# A nanobody against an Actinomycetota haloacid dehalogenase

The target, a haloacid dehalogenase from Actinomycetota: MTTNKRALILDFDGTIIDTESPAYESTARIWTDYGVEFPTDWWLKGMGTDRKSTWVQELENRLGGVIDQDSVMGERQRIKNQLTEEQPVLPGVIELLDAAEQRGIATAIGSSSPHSWVDHHLKRVGLYERFSYVVCRDDVGGVSKPAPDVFLRALELLKVEAGSAAVVEDSPNGLKAALAAGIRTVVVPNPLVESLNFSGAFARYKSLDVLPAGELLDLVFGELN

The starting nanobody (VHH): QVQLVESGGALVQPGGSLRLSCAASGRISSSNPMRWYRQAPGKEREWVAYIDDDGSIKLYEDSVKGRFTISRDDARNTVYLQMNSLKPEDTAVYYCAAVDFSGRGFTYYWGQGTQVTVSS

Folding the sequences together gives this model.
């Protein structure tokens, strides 16, 4: 009998915990401190995509003068860190990990964030040891999604073929990265960006808890009967 | 076998421009996604730019956005990095890289590098 190796690779930011709300709020607070109206449409349209300019460059442009961008980014990051410490595991994540374990499906993280960020928060919420591998941006020299590199690295470490794996993602760039790696992908978009393009997704849900975790795994791995 | 050869590195003044080339040969085809990395003295190699197999996706590290442009010429099996508005902090050895994904993993293939120095 041949053992069928299967793997579930999860994004971290916006998939395990909500880091987008802290990113939005911390940035908006900086803009408020400068007395400039926060360009909510510009921010929301750019979430999970490749912007032409950074948010700090956009602030500087609207002020009409030069600011200390490094200092401003540092202050924003401090606020974001503080807000992110308060974020719990998103609904359905623990149940999905439990169901994967029960089915002998290996699990890993594939993130465009650094280990310092991902490892900290996984340990904070008690999930770090649930993953066979945690693959982060520093494991691939800094290349980010939509390049497939973190997902390809995860497949290598797990020793699983792309056709026997699935990805869970929340962003258009993450979906593009997973599809470029040849991996079927379930998307759970952040509500703020649900209007963005998720073409090519195997399935799309508002949250991981909208159906039983075992049913989701049976659908994505093709074991319905 | 796979071979990547970078060229075009030089000494330039701040604000100058250079175009780097990466010629691929062997089993690397024009369909392979290609990457540029750089390594400054005493630092780890860092990613700079990415171009996918048909050139529809191009990505840049934040510090080079708007200054660097990656492109490819499939007829010559060559990838380019156009570097404008060069700064002293761009001083590094520049490497092109390809990833060969075969089945259950991937292997990075690296060129030998080309030196870029930005100095007065």
């Amino acid at each position: 009998m041949t053992t069928n190796k299967r793997a579930l690779i999860l994004d971290f930011d916006g998939t395990i915990i909500d880091t987008e709300s802290p990113a939005y709020e911390s940035t908006a607070r900086i803009w408020t401190d400068y007395g400039v109206e926060f360009p909510t449409d510009w921010w929301l349209k750019g979430m999970g995509t490749d912007r032409k300019s950074t948010w700090v460059q956009e602030l500087e442009n609207r002020l009409g003068g030069v600011i200390d961008q490094d200092s401003v980014m540092g202050e924003r990051q401090r606020i974001k860190n503080q807000l992110t410490e308060e974020q719990p595991v998103l609904p359905g994540v623990i149940e999905l990990l439990d169901a994967a374990e029960q089915r002998g499906i290996a699990t890993a993280i594939g993130s465009s964030s650094p280990h310092s960020w991902v490892d900290h928060h996984l340990k904070r919420v008690g999930l770090y040891e649930r993953f066979s591998y945690v693959v982060c941006r520093d494991d691939v020299g800094g290349v980010s999604k939509p390049a497939p590199d973190v997902f390809l690295r995860a497949l290598e470490l797990l020793k699983v073929e792309a056709g026997s794996a699935a990805v869970v993602e929340d962003s258009p760039n993450g979906l593009k990265a997973a599809l470029a790696a040849g991996i079927r992908t379930v998307v759970v978009p952040n509500p703020l960006v649900e209007s963005l393009n998720f073409s090519g997704a195997f399935a799309r849900y508002k949250s991981l808890d909208v159906l039983p975790a075992g049913e989701l795994l049976d659908l994505v791995f093709g074991e319905l009967n | 076998q796979v071979q990547l050869v970078e060229s075009g590195g030089a000494l330039v003044q701040p604000g100058g421009s250079l175009r780097l080339s990466c010629a691929a040969s062997g089993r690397i085809s024009s369909s392979n996604p290609m990457r540029w990395y750089r390594q400054a003295p005493g630092k780890e190699r860092e990613w700079v730019a990415y171009i996918d197999d048909d050139g529809s996706i191009k990505l840049y590290e934040d510090s080079v956005k708007g200054r660097f442009t990656i492109s490819r010429d499939d007829a010559r099996n060559t990838v380019y990095l156009q570097m404008n508005s060069l700064k002293p902090e761009d001083t590094a050895v520049y490497y092109c890289a390809a990833v060969d994904f075969s089945g259950r993993g991937f292997t990075y293939y690296w060129g030998q590098g080309t030196q870029v120095t930005v100095s007065s």

The site combines a target loop, from Gly141 to Ala147, with the helix that follows it. Binder framework residues Tyr37 and Trp47 hydrogen-bond to the backbone of target Val140 and Gly141, while binder Lys65 pairs with target Asp50. Among the nanobody's binding loops, CDR2 lies against target Pro146 to Pro148, and CDR1 and CDR3 face the helix.

All structures and binding outcomes here are computed predictions, with no measurements behind them. Residues are numbered sequentially along each chain, without an antibody numbering scheme. Each variant is compared with its parent, the best design up to that point.

## CDR3 and the target helix

The first variant combines p.Arg104Gly and p.Phe106Thr. Binder Arg104 has no steady partner, while Phe106 rests against target Leu152 and Arg153. In predicted binding, the variant falls far below the parent, and no reliable pose emerges. Small, polar threonine probably cannot cover the surface that the ring does, although the two replacements are not separated.

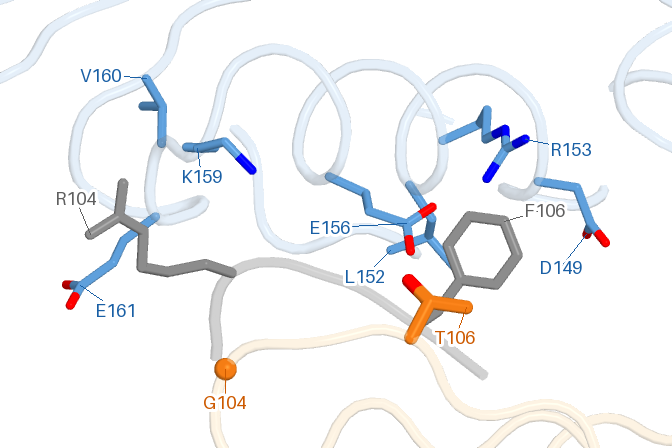
Replacements p.Phe106Thr and p.Arg104Gly are overlaid on the parent's pose near target Leu152, Arg153 and Glu161, with old side chains gray, new ones orange and target residues blue. Dashes in these pictures mark polar contacts in a single prediction; the discussion ignores those that don't recur across predictions.

The next carries p.Ser31Leu, p.Phe101Tyr, p.Arg104Gly and p.Phe106Ser. Of the original residues, only the phenylalanines make steady contacts, sharing target Leu152. The modelled interface is likely far worse than the parent's and has no dependable geometry. Losing the ring at 106 is one plausible cause among four changes.

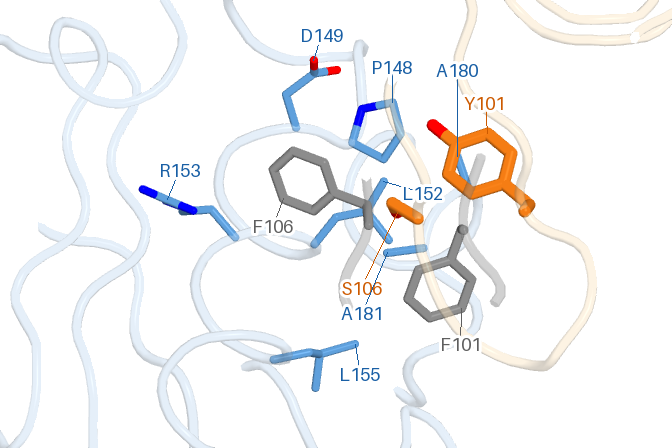
Replacements p.Phe106Ser and p.Phe101Tyr are overlaid near target Leu152 and Arg153.

The pair p.Ile57Thr and p.Phe106Val alters a residue that grazes target Pro146, along with the same ring on the helix. The binder is now expected to bind far less readily, and it cannot be placed with confidence. Valine is nonpolar but short, so reach may matter at 106, though Thr57 could also contribute.

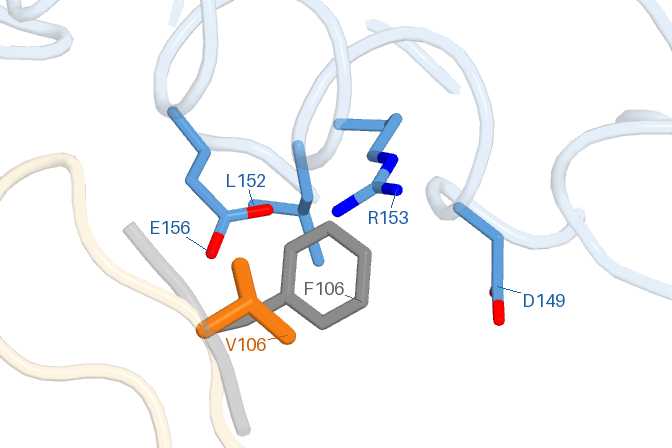
Replacement p.Phe106Val is overlaid beside target Leu152 and Arg153.

Another variant joins p.Phe106Val to p.Gly105Arg, at a glycine with no steady target contact. As modelled, this appears to impair binding severely, leaving no trustworthy pose. The valine shared with the previous variant points toward lost packing on target Leu152 and Arg153.

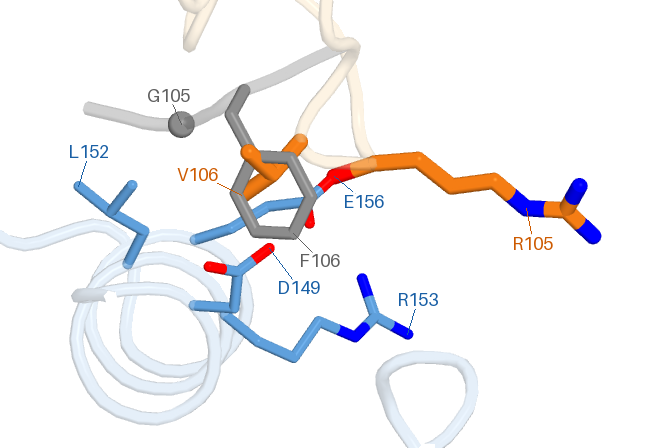
Replacements p.Phe106Val and p.Gly105Arg appear with target Asp149, Leu152, Arg153 and Glu156.

## CDR2 and the start of the helix

Replacements p.Leu59Phe and p.Tyr108Phe change a leucine lying on target Pro146 and Ala147 and a tyrosine hydrogen-bonded to target Asp149. Predicted binding greatly underperforms the parent's, without a credible pose. Phenylalanine lacks the hydroxyl needed for that hydrogen bond, and at 59 it may crowd the target loop.

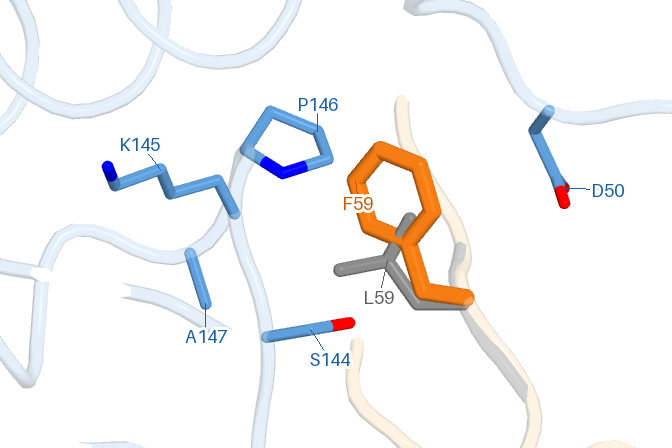
Replacement p.Leu59Phe is overlaid near target Pro146 and Ala147.

A broader variant carries p.Tyr50Thr, p.Leu59Val, p.Gly105Met and p.Phe106Arg. In the parent, Tyr50 and Leu59 together cover target Pro146 to Pro148, Gly105 is unengaged, and Phe106 meets the helix. The computed interface is likely much poorer, and its arrangement is unresolved. Shortening two CDR2 side chains while putting a charge at 106 probably weakens both packing patches.

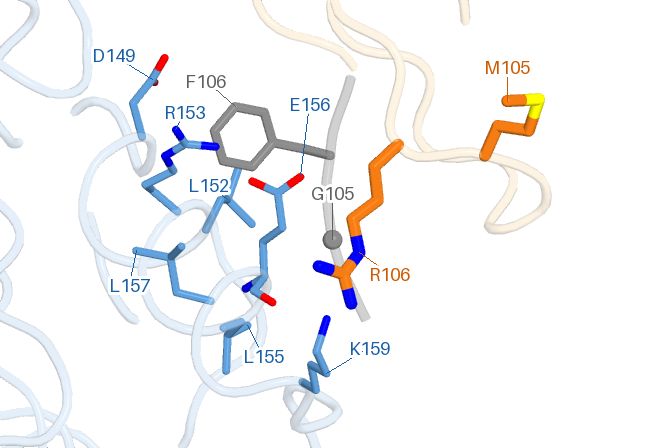
Replacements p.Phe106Arg and p.Gly105Met are overlaid near target Leu152, Arg153 and Glu156.

## The tip of CDR3

The pair p.Gly103Ser and p.Arg104Gly changes two binder residues that have no lasting contact with the target. The binder is now predicted to bind more readily, and this variant becomes the parent. Neither new residue makes a steady contact, so contacts do not explain the gain. Moving the flexible glycine by one position may suit the loop's shape. The result also suggests that p.Arg104Gly is not the main liability in the first two variants.

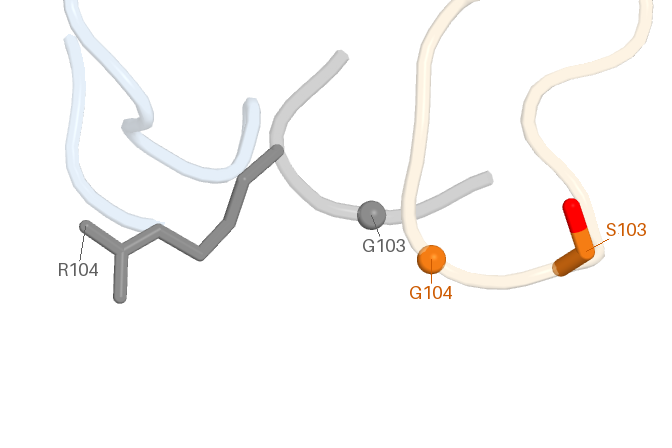
Replacements p.Arg104Gly and p.Gly103Ser appear with the old binder laid onto the new pose and no target residue close enough to draw.

## Around target Pro146, Asp149 and Leu152

Next come p.Tyr50Leu and p.Phe106Arg. Binder Tyr50 covers target Ala147 and Pro148, and Phe106 in this parent touches target Leu152, Arg153 and Glu156. In the model, the pair appears to weaken binding greatly, and no convincing pose remains. Two aromatic surfaces are removed, and the new arginine may be repelled by target Arg153 despite the acidic residues nearby.

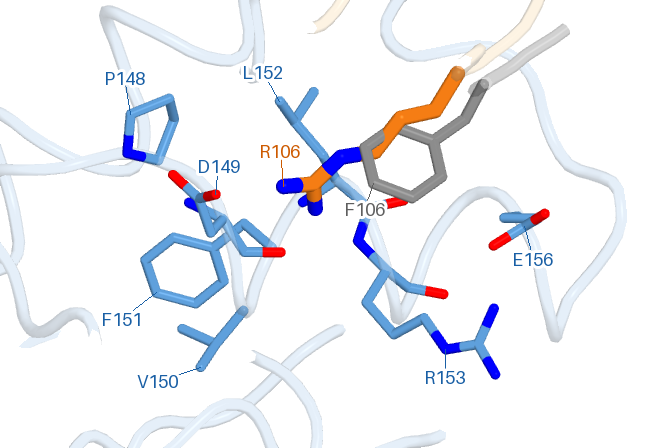
Replacement p.Phe106Arg is overlaid among target Asp149, Leu152, Arg153 and Glu156.

Replacements p.Ile57Leu and p.Val99Thr affect an isoleucine now resting on target Pro146 and a valine that brushes target Leu152. The variant's predicted binding trails the parent's by a wide margin, with no reliable placement. Such modest contacts do not readily explain so large a loss. Altered branching at 57 or added polarity at the base of CDR3 may be responsible.

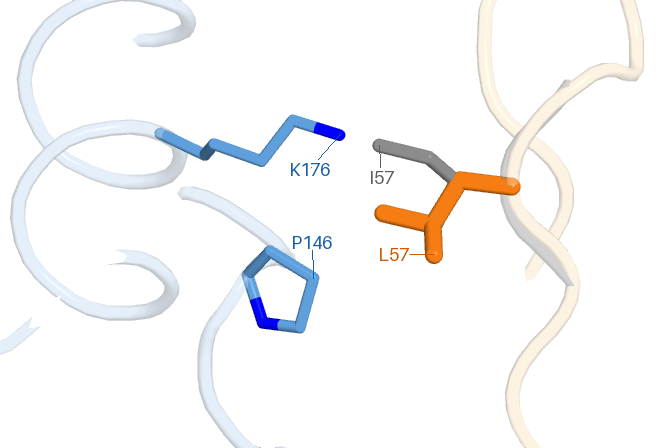
Replacement p.Ile57Leu is overlaid near target Pro146 and Lys176.

The pair p.Arg35Glu and p.Val99Tyr changes that same valine and the arginine that forms a salt bridge with target Asp149. The predicted interface is likely far inferior, and its geometry is uncertain. Glutamate would set one negative charge against another, and the bulky tyrosine may add crowding.

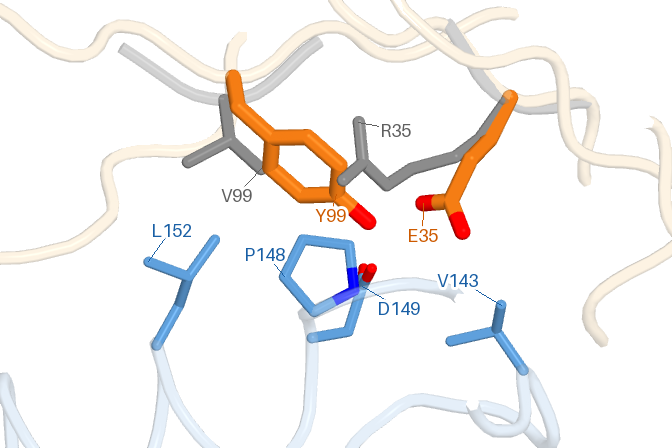
Replacements p.Arg35Glu and p.Val99Tyr are overlaid near target Asp149 and Leu152.

## Along the helix toward Lys159

With p.Phe101Leu and p.Gly105Tyr, the changes fall on a ring touching target Leu152 and a glycine without a partner. The binder is expected to engage the target more readily, and both replacements are carried forward. Leu101 has no steady contact, but Tyr105 lies against target Lys159. A ring can pack along lysine's hydrocarbon stem, which may outweigh the contact given up.

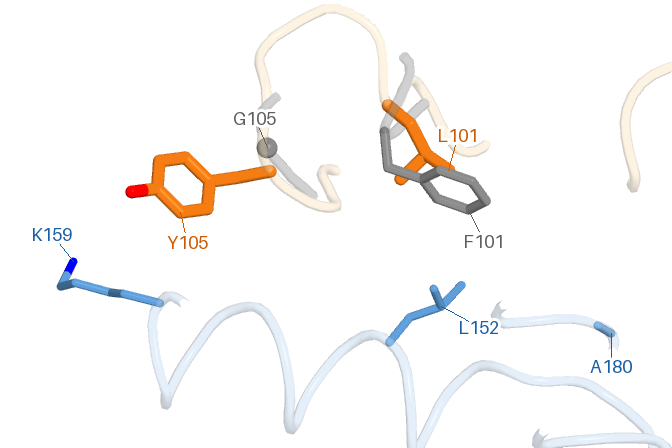
Replacements p.Phe101Leu and p.Gly105Tyr appear with target Leu152, Lys159 and Ala180.

Replacements p.Arg35Lys and p.Tyr105Leu alter the partners of target Asp149 and Lys159, respectively. Modelled together, they appear to impair binding sharply and yield no dependable pose. Lysine keeps the charge but lacks arginine's reach and forked hydrogen-bonding group. Geometry may therefore matter at 35, although losing the ring at 105 could also contribute.

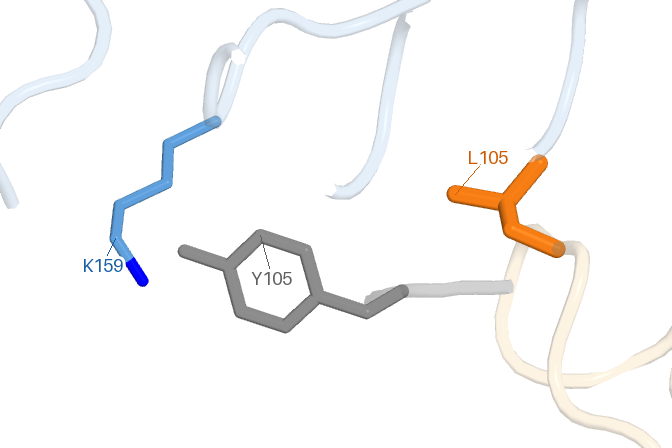
Replacement p.Tyr105Leu is overlaid beside target Lys159.

The pair p.Tyr50Phe and p.Tyr105Arg changes one tyrosine on target Ala147 and Pro148 and another on target Lys159. Computed binding falls far short of the parent's, and the binder's position is unresolved. Arginine beside that lysine may be repelled. Binder Tyr50 shows no hydrogen bond to the target, but a role for its hydroxyl cannot be excluded.

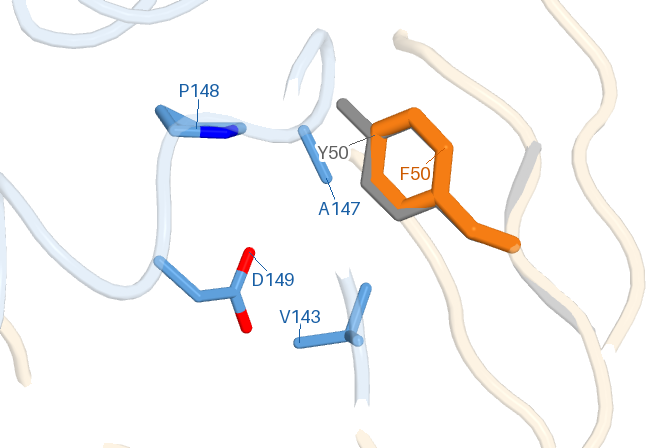
Replacement p.Tyr50Phe is overlaid near target Val143, Ala147 and Pro148.

## CDR3 near target Glu156 and Glu161

One variant combines p.Val99Leu, p.Leu101Tyr, p.Gly104Arg and p.Tyr105Val. Of these four positions in the parent, only Tyr105 has a steady contact, with target Lys159. The modelled interface is likely better, and the variant becomes the parent.

Binder Tyr101 now lies across target Leu152, Leu155 and Glu156 and hydrogen-bonds to the Glu156 backbone, while Arg104 forms a salt bridge with target Glu161. Leu99 grazes target Asp149 and Leu152, and Val105 brushes target Glu156. Elsewhere, binder Tyr50, Leu59 and Asp62 gain contacts with target Val143, Asp50 and Thr54, respectively. The new hydrogen bond and salt bridge plausibly anchor CDR3, but no single replacement can be credited.

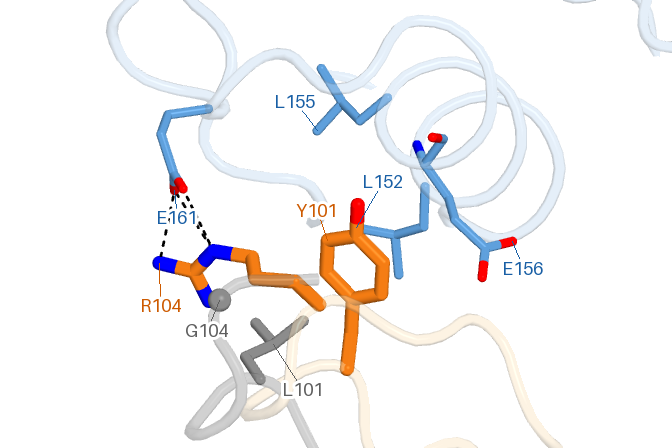
Replacements p.Leu101Tyr and p.Gly104Arg appear with target Leu152, Leu155, Glu156 and Glu161.

Replacements p.Leu99Thr and p.Arg104Gly then change the lightly touching leucine and the partner of target Glu161. The binder is predicted to bind much less readily. Thr99 only skims target Asp149, as Gly104 does target Glu156. Binder Tyr101 shifts its hydrogen bond to the backbone of target Val160, Phe106 loses a backbone hydrogen bond to target Glu156, and Asp62 leaves target Thr54. Removing the salt bridge may loosen the loop, a cost absent earlier when Arg104 has no partner. Threonine at 99 may share the blame.

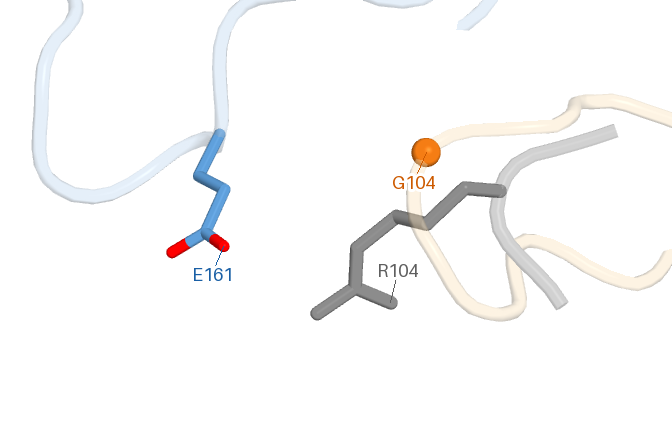
Replacement p.Arg104Gly appears beside target Glu161.

A related variant carries p.Leu99Thr, p.Arg104Gly, p.Val105Arg and p.Phe106Thr. In the parent, Val105 lightly meets target Glu156, while Phe106 spans target Val140, Asp149, Leu152, Arg153 and Glu156. The modelled combination appears to damage binding severely, leaving no credible pose. Losing both the broad ring contact and the bridge to target Glu161 is a likely reason.

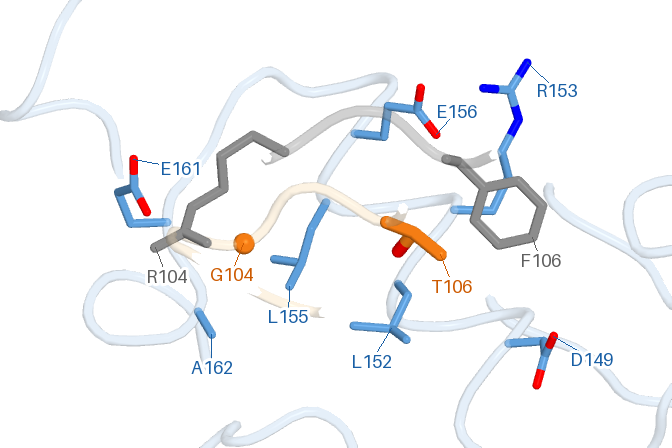
Replacements p.Phe106Thr and p.Arg104Gly appear with target Leu152, Arg153, Glu156 and Glu161.

## The interface as a whole

The best design overall: QVQLVESGGALVQPGGSLRLSCAASGRISSSNPMRWYRQAPGKEREWVAYIDDDGSIKLYEDSVKGRFTISRDDARNTVYLQMNSLKPEDTAVYYCAALDYSSRVFTYYWGQGTQVTVSS

It differs from the start by p.Val99Leu, p.Phe101Tyr, p.Gly103Ser and p.Gly105Val. Its predicted binding is far better than the starting nanobody's, and its interface is modelled with moderate confidence.

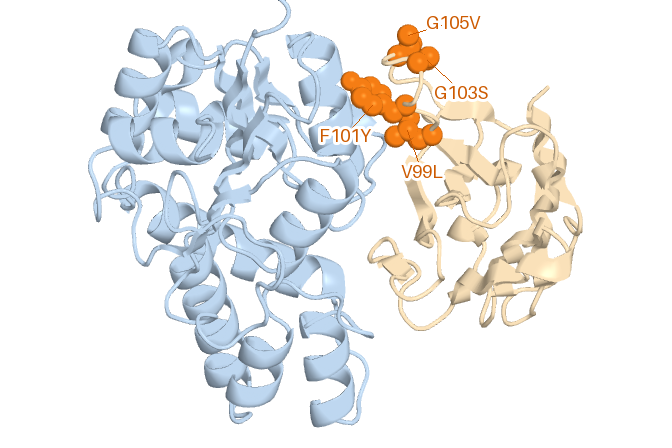
The final complex shows the target in pale blue and the binder in pale orange, with side chains that differ from the start as orange spheres.

The predictions favor aromatic packing on the target helix, flanked by positive charges that meet acidic residues. In the binder, that means phenylalanine at 106 over target Leu152 and Arg153, and tyrosine at 101 for both packing and a hydrogen bond. Binder Arg35 and Tyr108 serve target Asp149, and Arg104 is favored when the loop lets it reach target Glu161.

Against the target loop, the favored designs keep aromatic Tyr50 and aliphatic Ile57 and Leu59. They also keep the framework contacts of Tyr37, Trp47 and Lys65, which no variant tests. The preferred side chain at binder position 105 seems to depend on its neighbours.

The predictions disfavor variants with a small or charged residue at 106, a substitute for Arg35 or Tyr50, threonine at 99, or no hydroxyl at 108. Every variant changes several residues, so these preferences are inferences, and the one for Phe106 has the most repeated support.